Student: The target is a Rho termination factor N-terminal domain-containing protein from Paenibacillaceae, possibly just one domain of it: MIVTPNLIAVNHNGHRYVPGEEFEIDRAGYARIAGHLDVIDDEDKPAAEKPLEKQSVAELKAYAELHNIDLGDADKKPAILAAILAAQQAGGAPNGGTGDGDQQ

The starting binder is an antibody Fv: VH: QVQLVETGGGLVQPGGSLRLSCEASEITISEYVMTWVRQAPGKGLEWVSLITKSGIVILSDSLKGRFTVSRDNSKNTMNLEMNSLRAGDTAVYYCARIGRNDRDGLDVWGQGTTVTVSS VL: AIQLTQSPSSLSASVGDRVTITCQATHDIRNYLNWYQQKPGKAPKLLIYDASRLHTGVPSRFSGSGFGTTFTFTISSLQPEDIATYFCHQTFGLYEIFGPGTKVEIK

Computed backbone of the complex, before any changes:
Amino acid sequence: MIVTPNLIAVNHNGHRYVPGEEFEIDRAGYARIAGHLDVIDDEDKPAAEKPLEKQSVAELKAYAELHNIDLGDADKKPAILAAILAAQQAGGAPNGGTGDGDQQ
Amino acid sequence: QVQLVETGGGLVQPGGSLRLSCEASEITISEYVMTWVRQAPGKGLEWVSLITKSGIVILSDSLKGRFTVSRDNSKNTMNLEMNSLRAGDTAVYYCARIGRNDRDGLDVWGQGTTVTVSS
Amino acid sequence: AIQLTQSPSSLSASVGDRVTITCQATHDIRNYLNWYQQKPGKAPKLLIYDASRLHTGVPSRFSGSGFGTTFTFTISSLQPEDIATYFCHQTFGLYEIFGPGTKVEIK
């Protein structure tokens, strides 16, 4: 992980680092002095967001709720994903908002 | 009018835990997608999480394993449980609502509660 | 993950000036972009949703445009009460991301 001191200088492996200087530290070292450090980059952090087509059924359902996408009878991943992609292609909602309110 | 009020902020030591609550008035919180957004001093807005109407929680990738979100419909509250707190978690924490008419826009915000992580 | 940049990071303008802020996304996000105003010490307020649609009660001097990767936010005639930081926000991905903000000041 890449860190920097937050308020006061810290010593790590015989080197003194001041706030704003970045250095590499392992998890054990971080745990000892975490209160004095800000994390800049953590290579062990969870992976970045997957494309929608690789998300779980639950995550796709959450996406549909986030965007007010009506899934209708869709219960399986291919149908749920198809509904989401169709909504995204149509502009996802919003340009037709006044017209679309009457059709569903 | 519709109001969101955050509580539970305070001073906490690194490695500590804190629970924030967002209480809604004039709306039933479970009828909306609800979010947590934080802002470190002098910094920009950082999305933390959402909870859907059906109760599905999505957390920011960097906060998985440390933070959890829950909803208590009997109290009309959303909660943020923060564990293993670090100095980088120092921020004002806002709850916000996704509006039904303003698709995916955060149309109602609380005034925020301050979390300070300091040794 | 989809990243957002904003330019400029700050600006200073006179009352009555036209102000333009740009938000750029690393991926095509279609029109899934919102704009917020945050005054010092206050919570953010939604101004623009769906790239170009004005939220209820927002003055008409505010506008937004764009589609895909490049978006523009405009204040047609800057007013003293428009001193704030402005954020773009994308929701095309599962994770919601805010832009870094643009601070607007009066000369």
């Amino acid at each position: 992980m890449i860190v920097t001191p937050n308020l006061i200088a810290v010593n790590h492996n015989g080197h003194r680092y001041v706030p704003g200087e970045e250095f590499e530290i392992d998890r054990a070292g971080y745990a000892r002095i975490a209160g004095h450090l800000d994390v800049i980059d953590d290579e062990d952090k969870p992976a970045a967001e997957k494309p929608l087509e690789k998300q779980s059924v639950a995550e796709l359902k959450a996406y549909a709720e986030l965007h007010n996408i009506d899934l209708g009878d869709a219960d399986k991943k291919p149908a749920i994903l198809a509904a989401i992609l169709a909504a995204q292609q149509a502009g996802g909602a919003p340009n037709g908002g006044t017209g679309d309110g009457d059709q569903q | 009018q519709v109001q969101l009020v955050e509580t539970g902020g305070g001073l906490v030591q690194p490695g500590g835990s804190l629970r924030l609550s967002c209480e809604a008035s004039e709306i039933t919180i479970s009828e909306y997608v609800m979010t947590w957004v934080r802002q470190a001093p002098g910094k920009g807005l950082e999305w933390v999480s959402l909870i859907t109407k059906s109760g599905i929680v999505i957390l920011s990738d960097s906060l998985k394993g440390r933070f959890t979100v829950s909803r208590d419909n009997s109290k009309n509250t959303m909660n943020l449980e923060m564990n293993s707190l670090r100095a980088g978690d120092t921020a004002v924490y806002y709850c916000a609502r996704i509006g039904r008419n303003d698709r995916d826009g955060l149309d109602v915000w609380g005034q925020g509660t301050t979390v300070t992580v300091s040794s | 993950a989809i990243q957002l940049t904003q330019s400029p990071s700050s600006l200073s303008a006179s009352v009555g000036d036209r102000v333009t802020i740009t938000c750029q996304a690393t991926h095509d996000i279609r029109n899934y972009l919102n704009w917020y105003q945050q005054k010092p010490g206050k919570a953010p307020k939604l101004l623009i949703y769906d790239a170009s649609r004005l939220h209820t009660g927002v003055p008409s001097r505010f506008s937004g445009s764009g589609f895909g990767t490049t978006f523009t936010f405009t204040i047609s005639s800057l007013q003293p009460e428009d001193i704030a930081t402005y954020f773009c926000h994308q929701t095309f991905g599962l994770y919601e991301i805010f832009g870094p903000g643009t601070k607007v000041e009066i000369k």

Where do they meet?

Tutor: On the target's helical stretches Ala58 to His67 and Ala87 to Gln89, and on nearby loops. Numbering runs sequentially along each chain; binder residues carry VH or VL, and the rest are the target's. The structures and outcomes are all predictions, with no binding measured.

Student: VL Tyr32, in CDR-L1, rests against His67 and Gln88. Does Y32W leave the predicted affinity intact?

Tutor: Yes, it is about the same, so the start remains the working design. Tryptophan keeps both partners and adds Tyr63, so there seems to be room for a larger ring, but no reward.

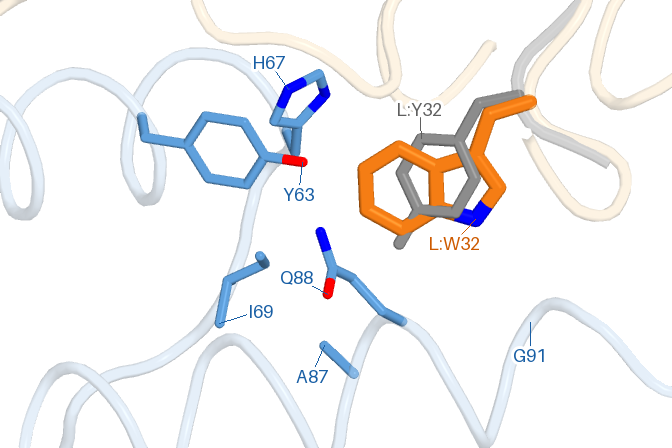
VL Y32W near Tyr63, His67 and Gln88, with the old side chain gray, the new one orange and target residues blue. Only one of the repeated predictions is pictured each time, with dashes for its possible hydrogen bonds; the text counts only contacts that most of the models share.

Student: VH Leu50, in CDR-H2, lies against Leu66. Is a design with VH L50S and VL Y32R going to bind worse?

Tutor: Yes, worse in the prediction, which finds no reliable pose. Losing a hydrophobic side chain and an aromatic ring together may strip too much packing, but neither can be blamed alone.

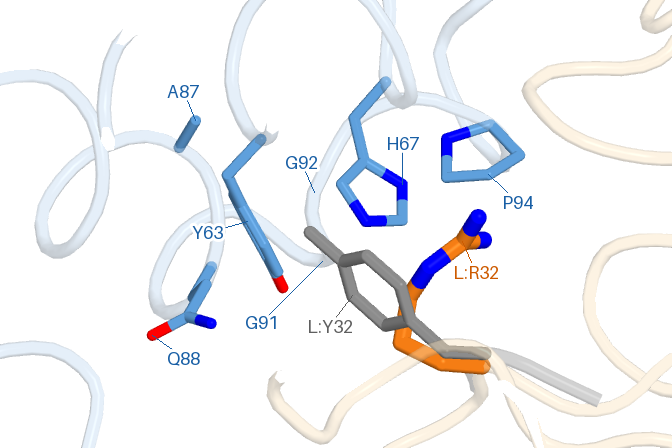
VL Y32R laid onto the earlier pose, near Tyr63, His67 and Gln88.

Student: VH Ile56, in CDR-H2, covers Ala58 and Ala62, and VL Tyr95, in CDR-L3, leans on Glu49. Would VH I56K with VL Y95R be a gain or a loss?

Tutor: A predicted loss, again with the pose uncertain. Lysine may be a poor partner for small nonpolar alanines with Lys61 nearby, though this design cannot separate the changes.

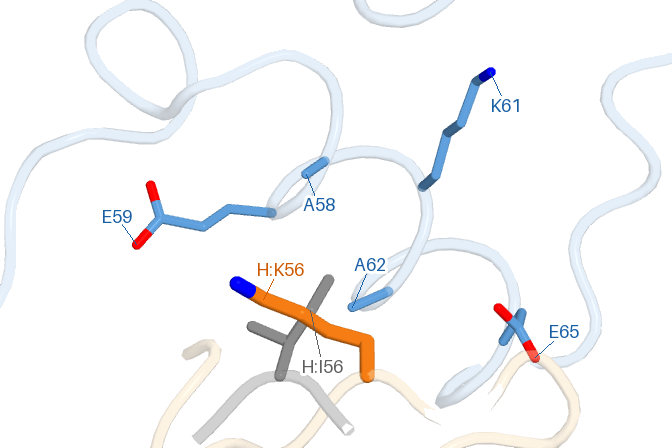
VH I56K beside Ala58, Lys61 and Ala62.

Student: VL Asn31 hydrogen-bonds to the Gly91 backbone, and VL Glu96 grazes Leu66. Are N31D and E96Q together worth it?

Tutor: Probably, yes. A gain is predicted, and this becomes the working design. VL Asp31 only brushes Gly92, and VL Gln96 still grazes Leu66. The pose shifts, bringing VL Leu94 onto Ala62 and taking VL Tyr32 off Gln88. Removing a charge near Leu66 may help, but neither change is tested alone.

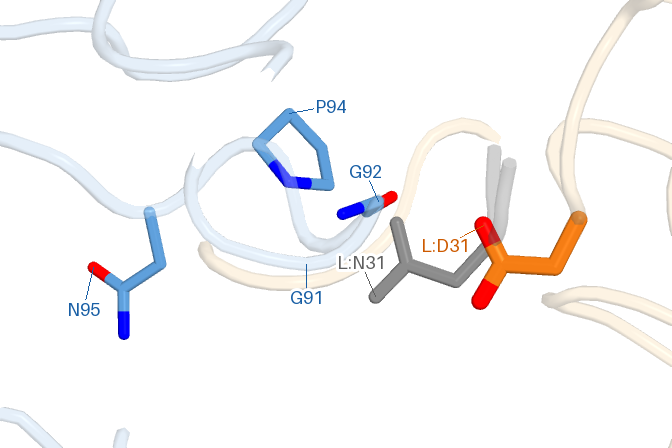
VL N31D near Gly91 and Gly92.

Student: VL Tyr95 now only skims Glu49 and Glu59. Does Y95F leave affinity intact?

Tutor: Yes, as modelled, and the change is not kept. In a shifted pose, the phenylalanine's backbone hydrogen-bonds to Glu49. The hydroxyl seems to contribute little in this design.

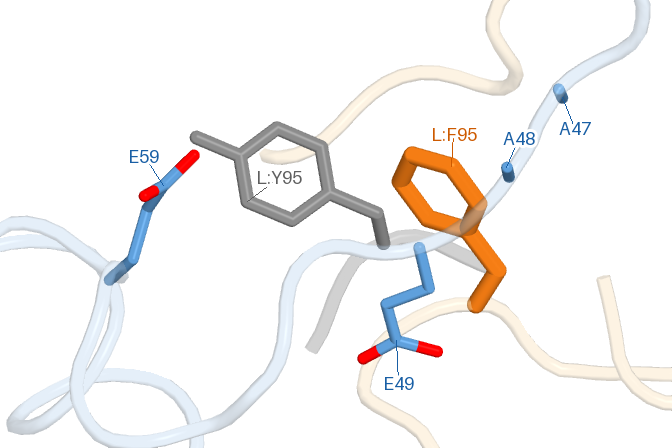
VL Y95F near Glu49 and Glu59.

Student: In CDR-L3, VL Thr91 makes a backbone hydrogen bond to His67, and VL Gly93 lightly touches Glu49, Tyr63 and Leu66. Is T91S with G93S going to bind worse?

Tutor: No, about equally by prediction, so the working design stands. Both serines make only faint contact. As the pose moves, VL Phe92 takes over the bond to His67 and VL Arg30 bonds to the Gly92 backbone, while VH Ile98 leaves Leu66. These may cancel out.

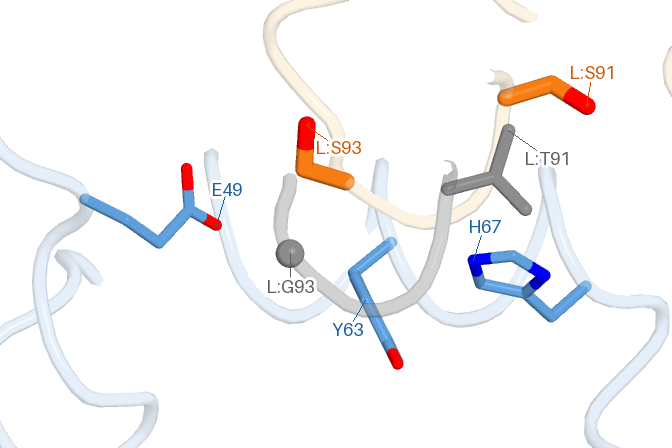
VL T91S and G93S with Glu49, Tyr63 and His67.

Student: VL Leu94 nestles against Glu59, Ala62 and Tyr63. Would L94K be a gain or a loss?

Tutor: A loss in predicted binding. The pose shifts, and lysine forms a salt bridge with Glu59 and contacts Glu49 and Gln55, but no longer packs against Ala62 or Tyr63. An exposed charge pair probably cannot repay the lost hydrophobic fit.

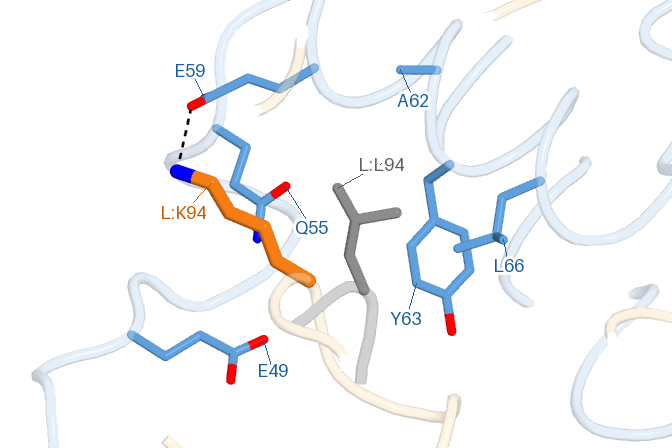
VL L94K among Glu49, Glu59, Ala62 and Tyr63.

Student: VH Val33, in CDR-H1, touches Glu65. VH Asn101, in CDR-H3, contacts Thr98 and hydrogen-bonds to Gln103 in the target's tail. What about VH V33W with N101A?

Tutor: Probably not worth it; binding is predicted to fall. Tryptophan spreads over Ala62, Glu65 and Leu66, while alanine has no stable partner. The binder moves, losing VH Ile98's packing on Leu66, VL Arg30's bond to Gln88 and VL Thr91's to His67. The big ring may be wedging its neighbours away.

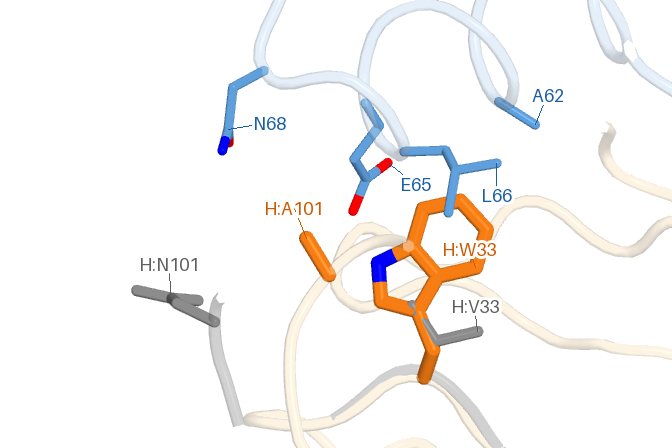
VH V33W and N101A, with Ala62, Glu65 and Leu66 drawn.

Student: Does VH N101H alone, at that same contact with Thr98 and Gln103, leave affinity intact?

Tutor: Yes, the predicted affinity holds, and the working design stays. Histidine also lets go of the tail, so those contacts look dispensable. That points to VH V33W as the likelier cause of the previous loss.

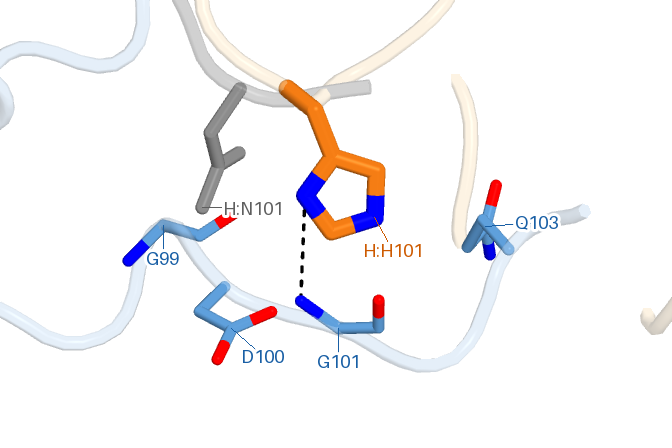
VH N101H near the target's Asp100, Gly101 and Gln103.

Student: Back to VL Thr91, bonded to His67, and VL Leu94, on Glu59, Ala62 and Tyr63. Is T91S with L94F going to bind worse?

Tutor: Yes, it is expected to. Serine keeps the backbone bond. Phenylalanine keeps Glu59 and Tyr63 and reaches Glu49, Leu52 and Gln55, but gives up Ala62, and VH Ile98 comes off Leu66. Since T91S was tolerated in another pairing, I suspect the ring; like lysine, it misses Ala62.

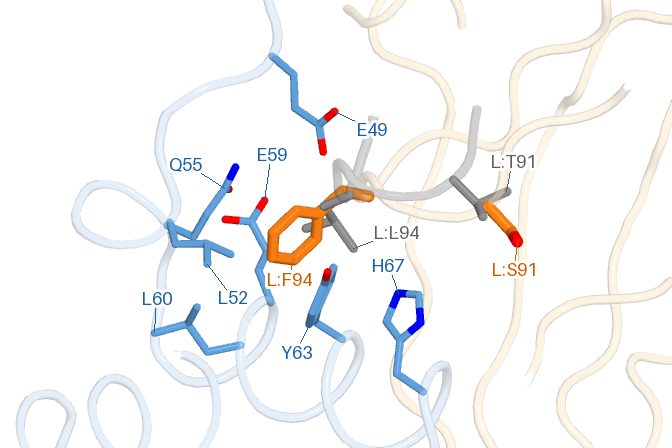
VL T91S and L94F with Glu49, Leu52, Glu59, Tyr63 and His67.

Student: VH Ser54, in CDR-H2, hydrogen-bonds to Glu65 through side chain and backbone, while VL Tyr95 skims Glu49 and Glu59. Would VH S54W with VL Y95R be a gain or a loss?

Tutor: Neither one, by prediction, so neither is kept. In a shifted pose, tryptophan keeps the backbone bond and lies against Glu65, and arginine makes a salt bridge with Glu59. Arginine being tolerated here suggests VH I56K was the trouble earlier, though the rest of the design differs.

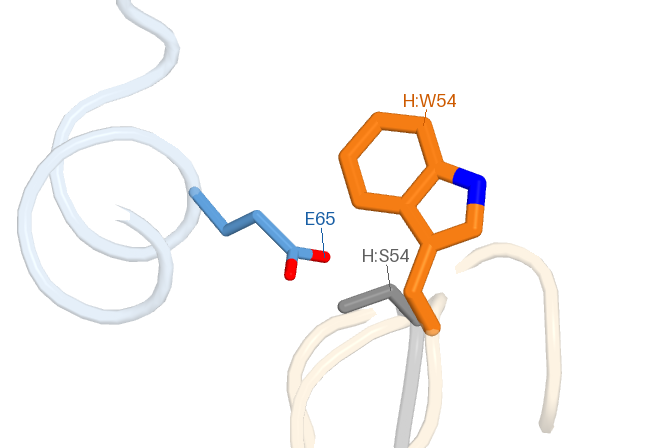
VH S54W beside Glu65.

Student: VH Asp104, in CDR-H3, now just brushes Leu66 and His67, and VL Gly93 sits loosely by Glu49, Tyr63 and Leu66. Is VH D104G with VL G93N worth it?

Tutor: Probably, yes. Stronger binding is predicted, making this the working design. VH Gly104 forms a backbone-to-backbone hydrogen bond with Leu66, while VL Asn93 makes only light contact. The pose shifts: the backbones of VH Gly99, Arg100 and Asp102 bond to Asn68, and VH Ile56 leaves Ala62. Glycine may let the loop settle closer, but the credit belongs to the pair.

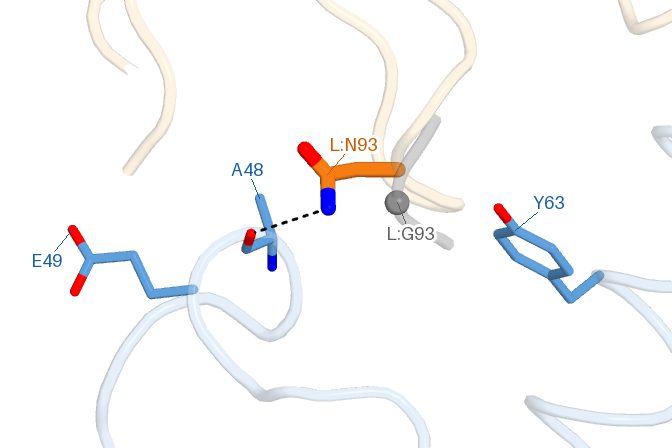
VL G93N near Ala48, Glu49 and Tyr63.

Student: VL Asp50, in CDR-L2, has no lasting contact with the target. Does D50Q leave affinity intact?

Tutor: Predicted affinity actually increases, and the change joins the working design. Glutamine has no lasting contact either, but the pose moves. VH Ile56 regains Ala62, VL Arg30 lies against Gln89 and bonds to its backbone, and the Asn68 bonds disappear. Shedding negative charge may suit this acidic target, though the effect looks indirect.

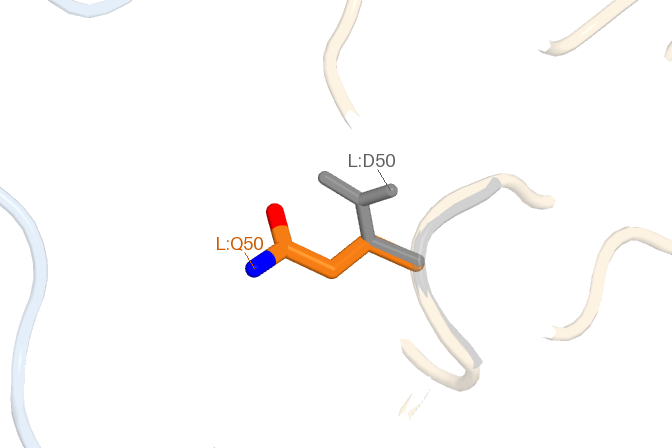
VL D50Q, with no target residue close enough to draw.

Student: VH Ile58, in CDR-H2, sits on Glu59 and Ala62. Is I58L going to bind worse?

Tutor: Yes, worse as computed. Leucine keeps the same partners, but VL Leu94 loses Ala62. Moving the branch point probably disturbs how the two chains fit together over that alanine.

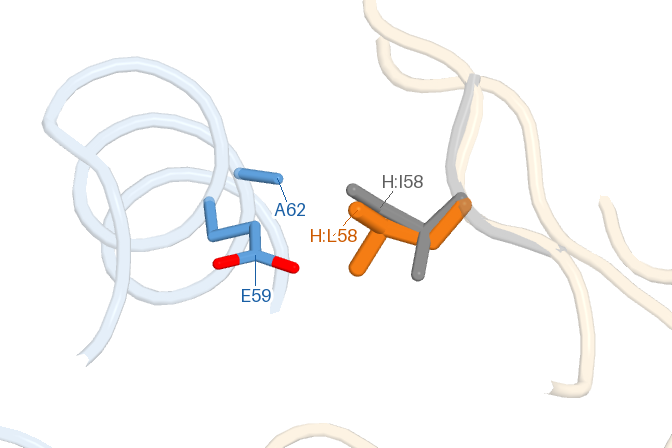
VH I58L beside Glu59 and Ala62.

Student: VH Gly105, in CDR-H3, makes no regular contact with the target. Would G105A be a gain or a loss?

Tutor: Neither is predicted, so glycine stays. Alanine also stays clear of the target, although a pose shift brings VL Asp31 against Gly92. The methyl group seems simply tolerated.

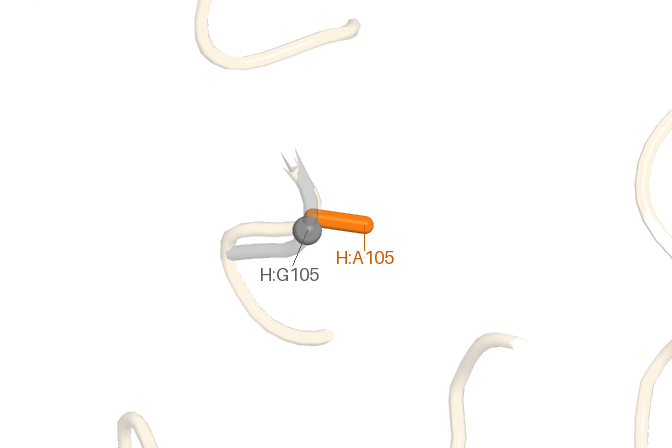
VH G105A, with no target residue within drawing range.

Student: In the working design, VL Tyr32 again rests against His67 and Gln88. Is Y32F worth it?

Tutor: Probably not; predicted binding drops. Phenylalanine keeps only His67. The pose shifts, VL Phe92 also leaves Gln88, and VL Arg30 loses Gln89, with new contacts at Pro46 and Glu49 apparently failing to compensate. Tyrosine and tryptophan both offer extra reach and a polar group, which may steady this edge.

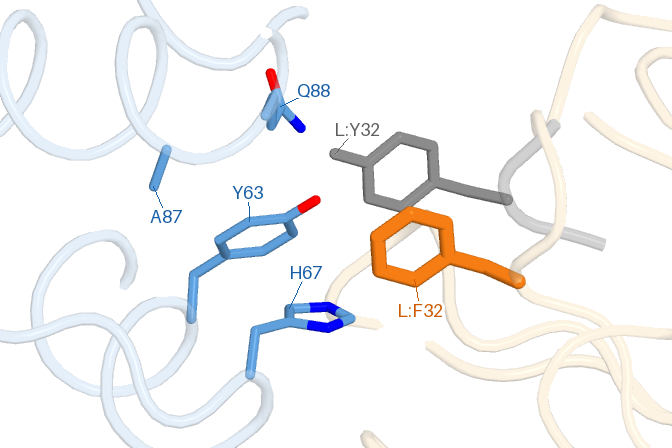
VL Y32F near Tyr63, His67 and Gln88.

Student: Which design is best overall?

Tutor: The one with VH D104G and VL N31D, D50Q, G93N and E96Q. It is predicted to bind far better than the start, with a confidently modelled interface: VH: QVQLVETGGGLVQPGGSLRLSCEASEITISEYVMTWVRQAPGKGLEWVSLITKSGIVILSDSLKGRFTVSRDNSKNTMNLEMNSLRAGDTAVYYCARIGRNDRGGLDVWGQGTTVTVSS VL: AIQLTQSPSSLSASVGDRVTITCQATHDIRDYLNWYQQKPGKAPKLLIYQASRLHTGVPSRFSGSGFGTTFTFTISSLQPEDIATYFCHQTFNLYQIFGPGTKVEIK

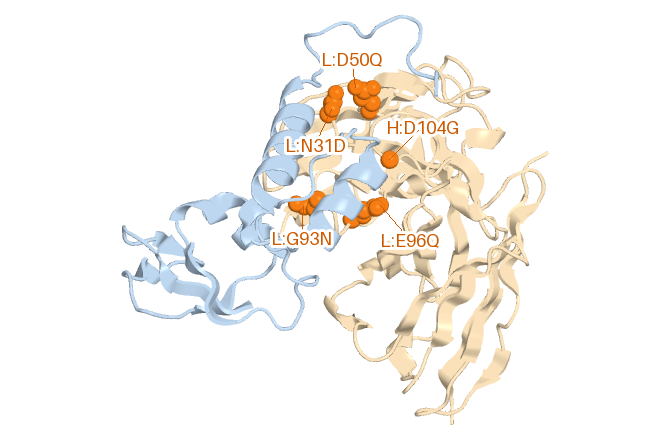
The final complex, with the target pale blue, the binder pale orange and the changed side chains as orange spheres.

Student: So what does this target want from a binder?

Tutor: The predictions favor snug aliphatic side chains along its Ala58 to His67 helix: VH Ile56, VH Ile58 and VL Leu94 around Ala62, VH Val33 against Glu65 and VH Ile98 on Leu66. Glu65 takes hydrogen bonds from VH Thr52, Lys53 and Ser54, while the backbones of VL Thr91 and Phe92 bond to His67 and Tyr63. Toward Gln88 and Gln89, they favor VL Arg30 and an aromatic ring with a polar group at VL 32.

Every improving design replaces an acidic residue with a neutral one at the fringe of the interface or beyond, though one also adds an aspartate. VL 95 and VH 101 look forgiving. The predictions argue against trading the packing around Ala62 for charge or bulk, against changing even the branching at VH 58, and probably against a large ring at VH 33. Extra contacts or a new salt bridge alone do not promise better predicted binding.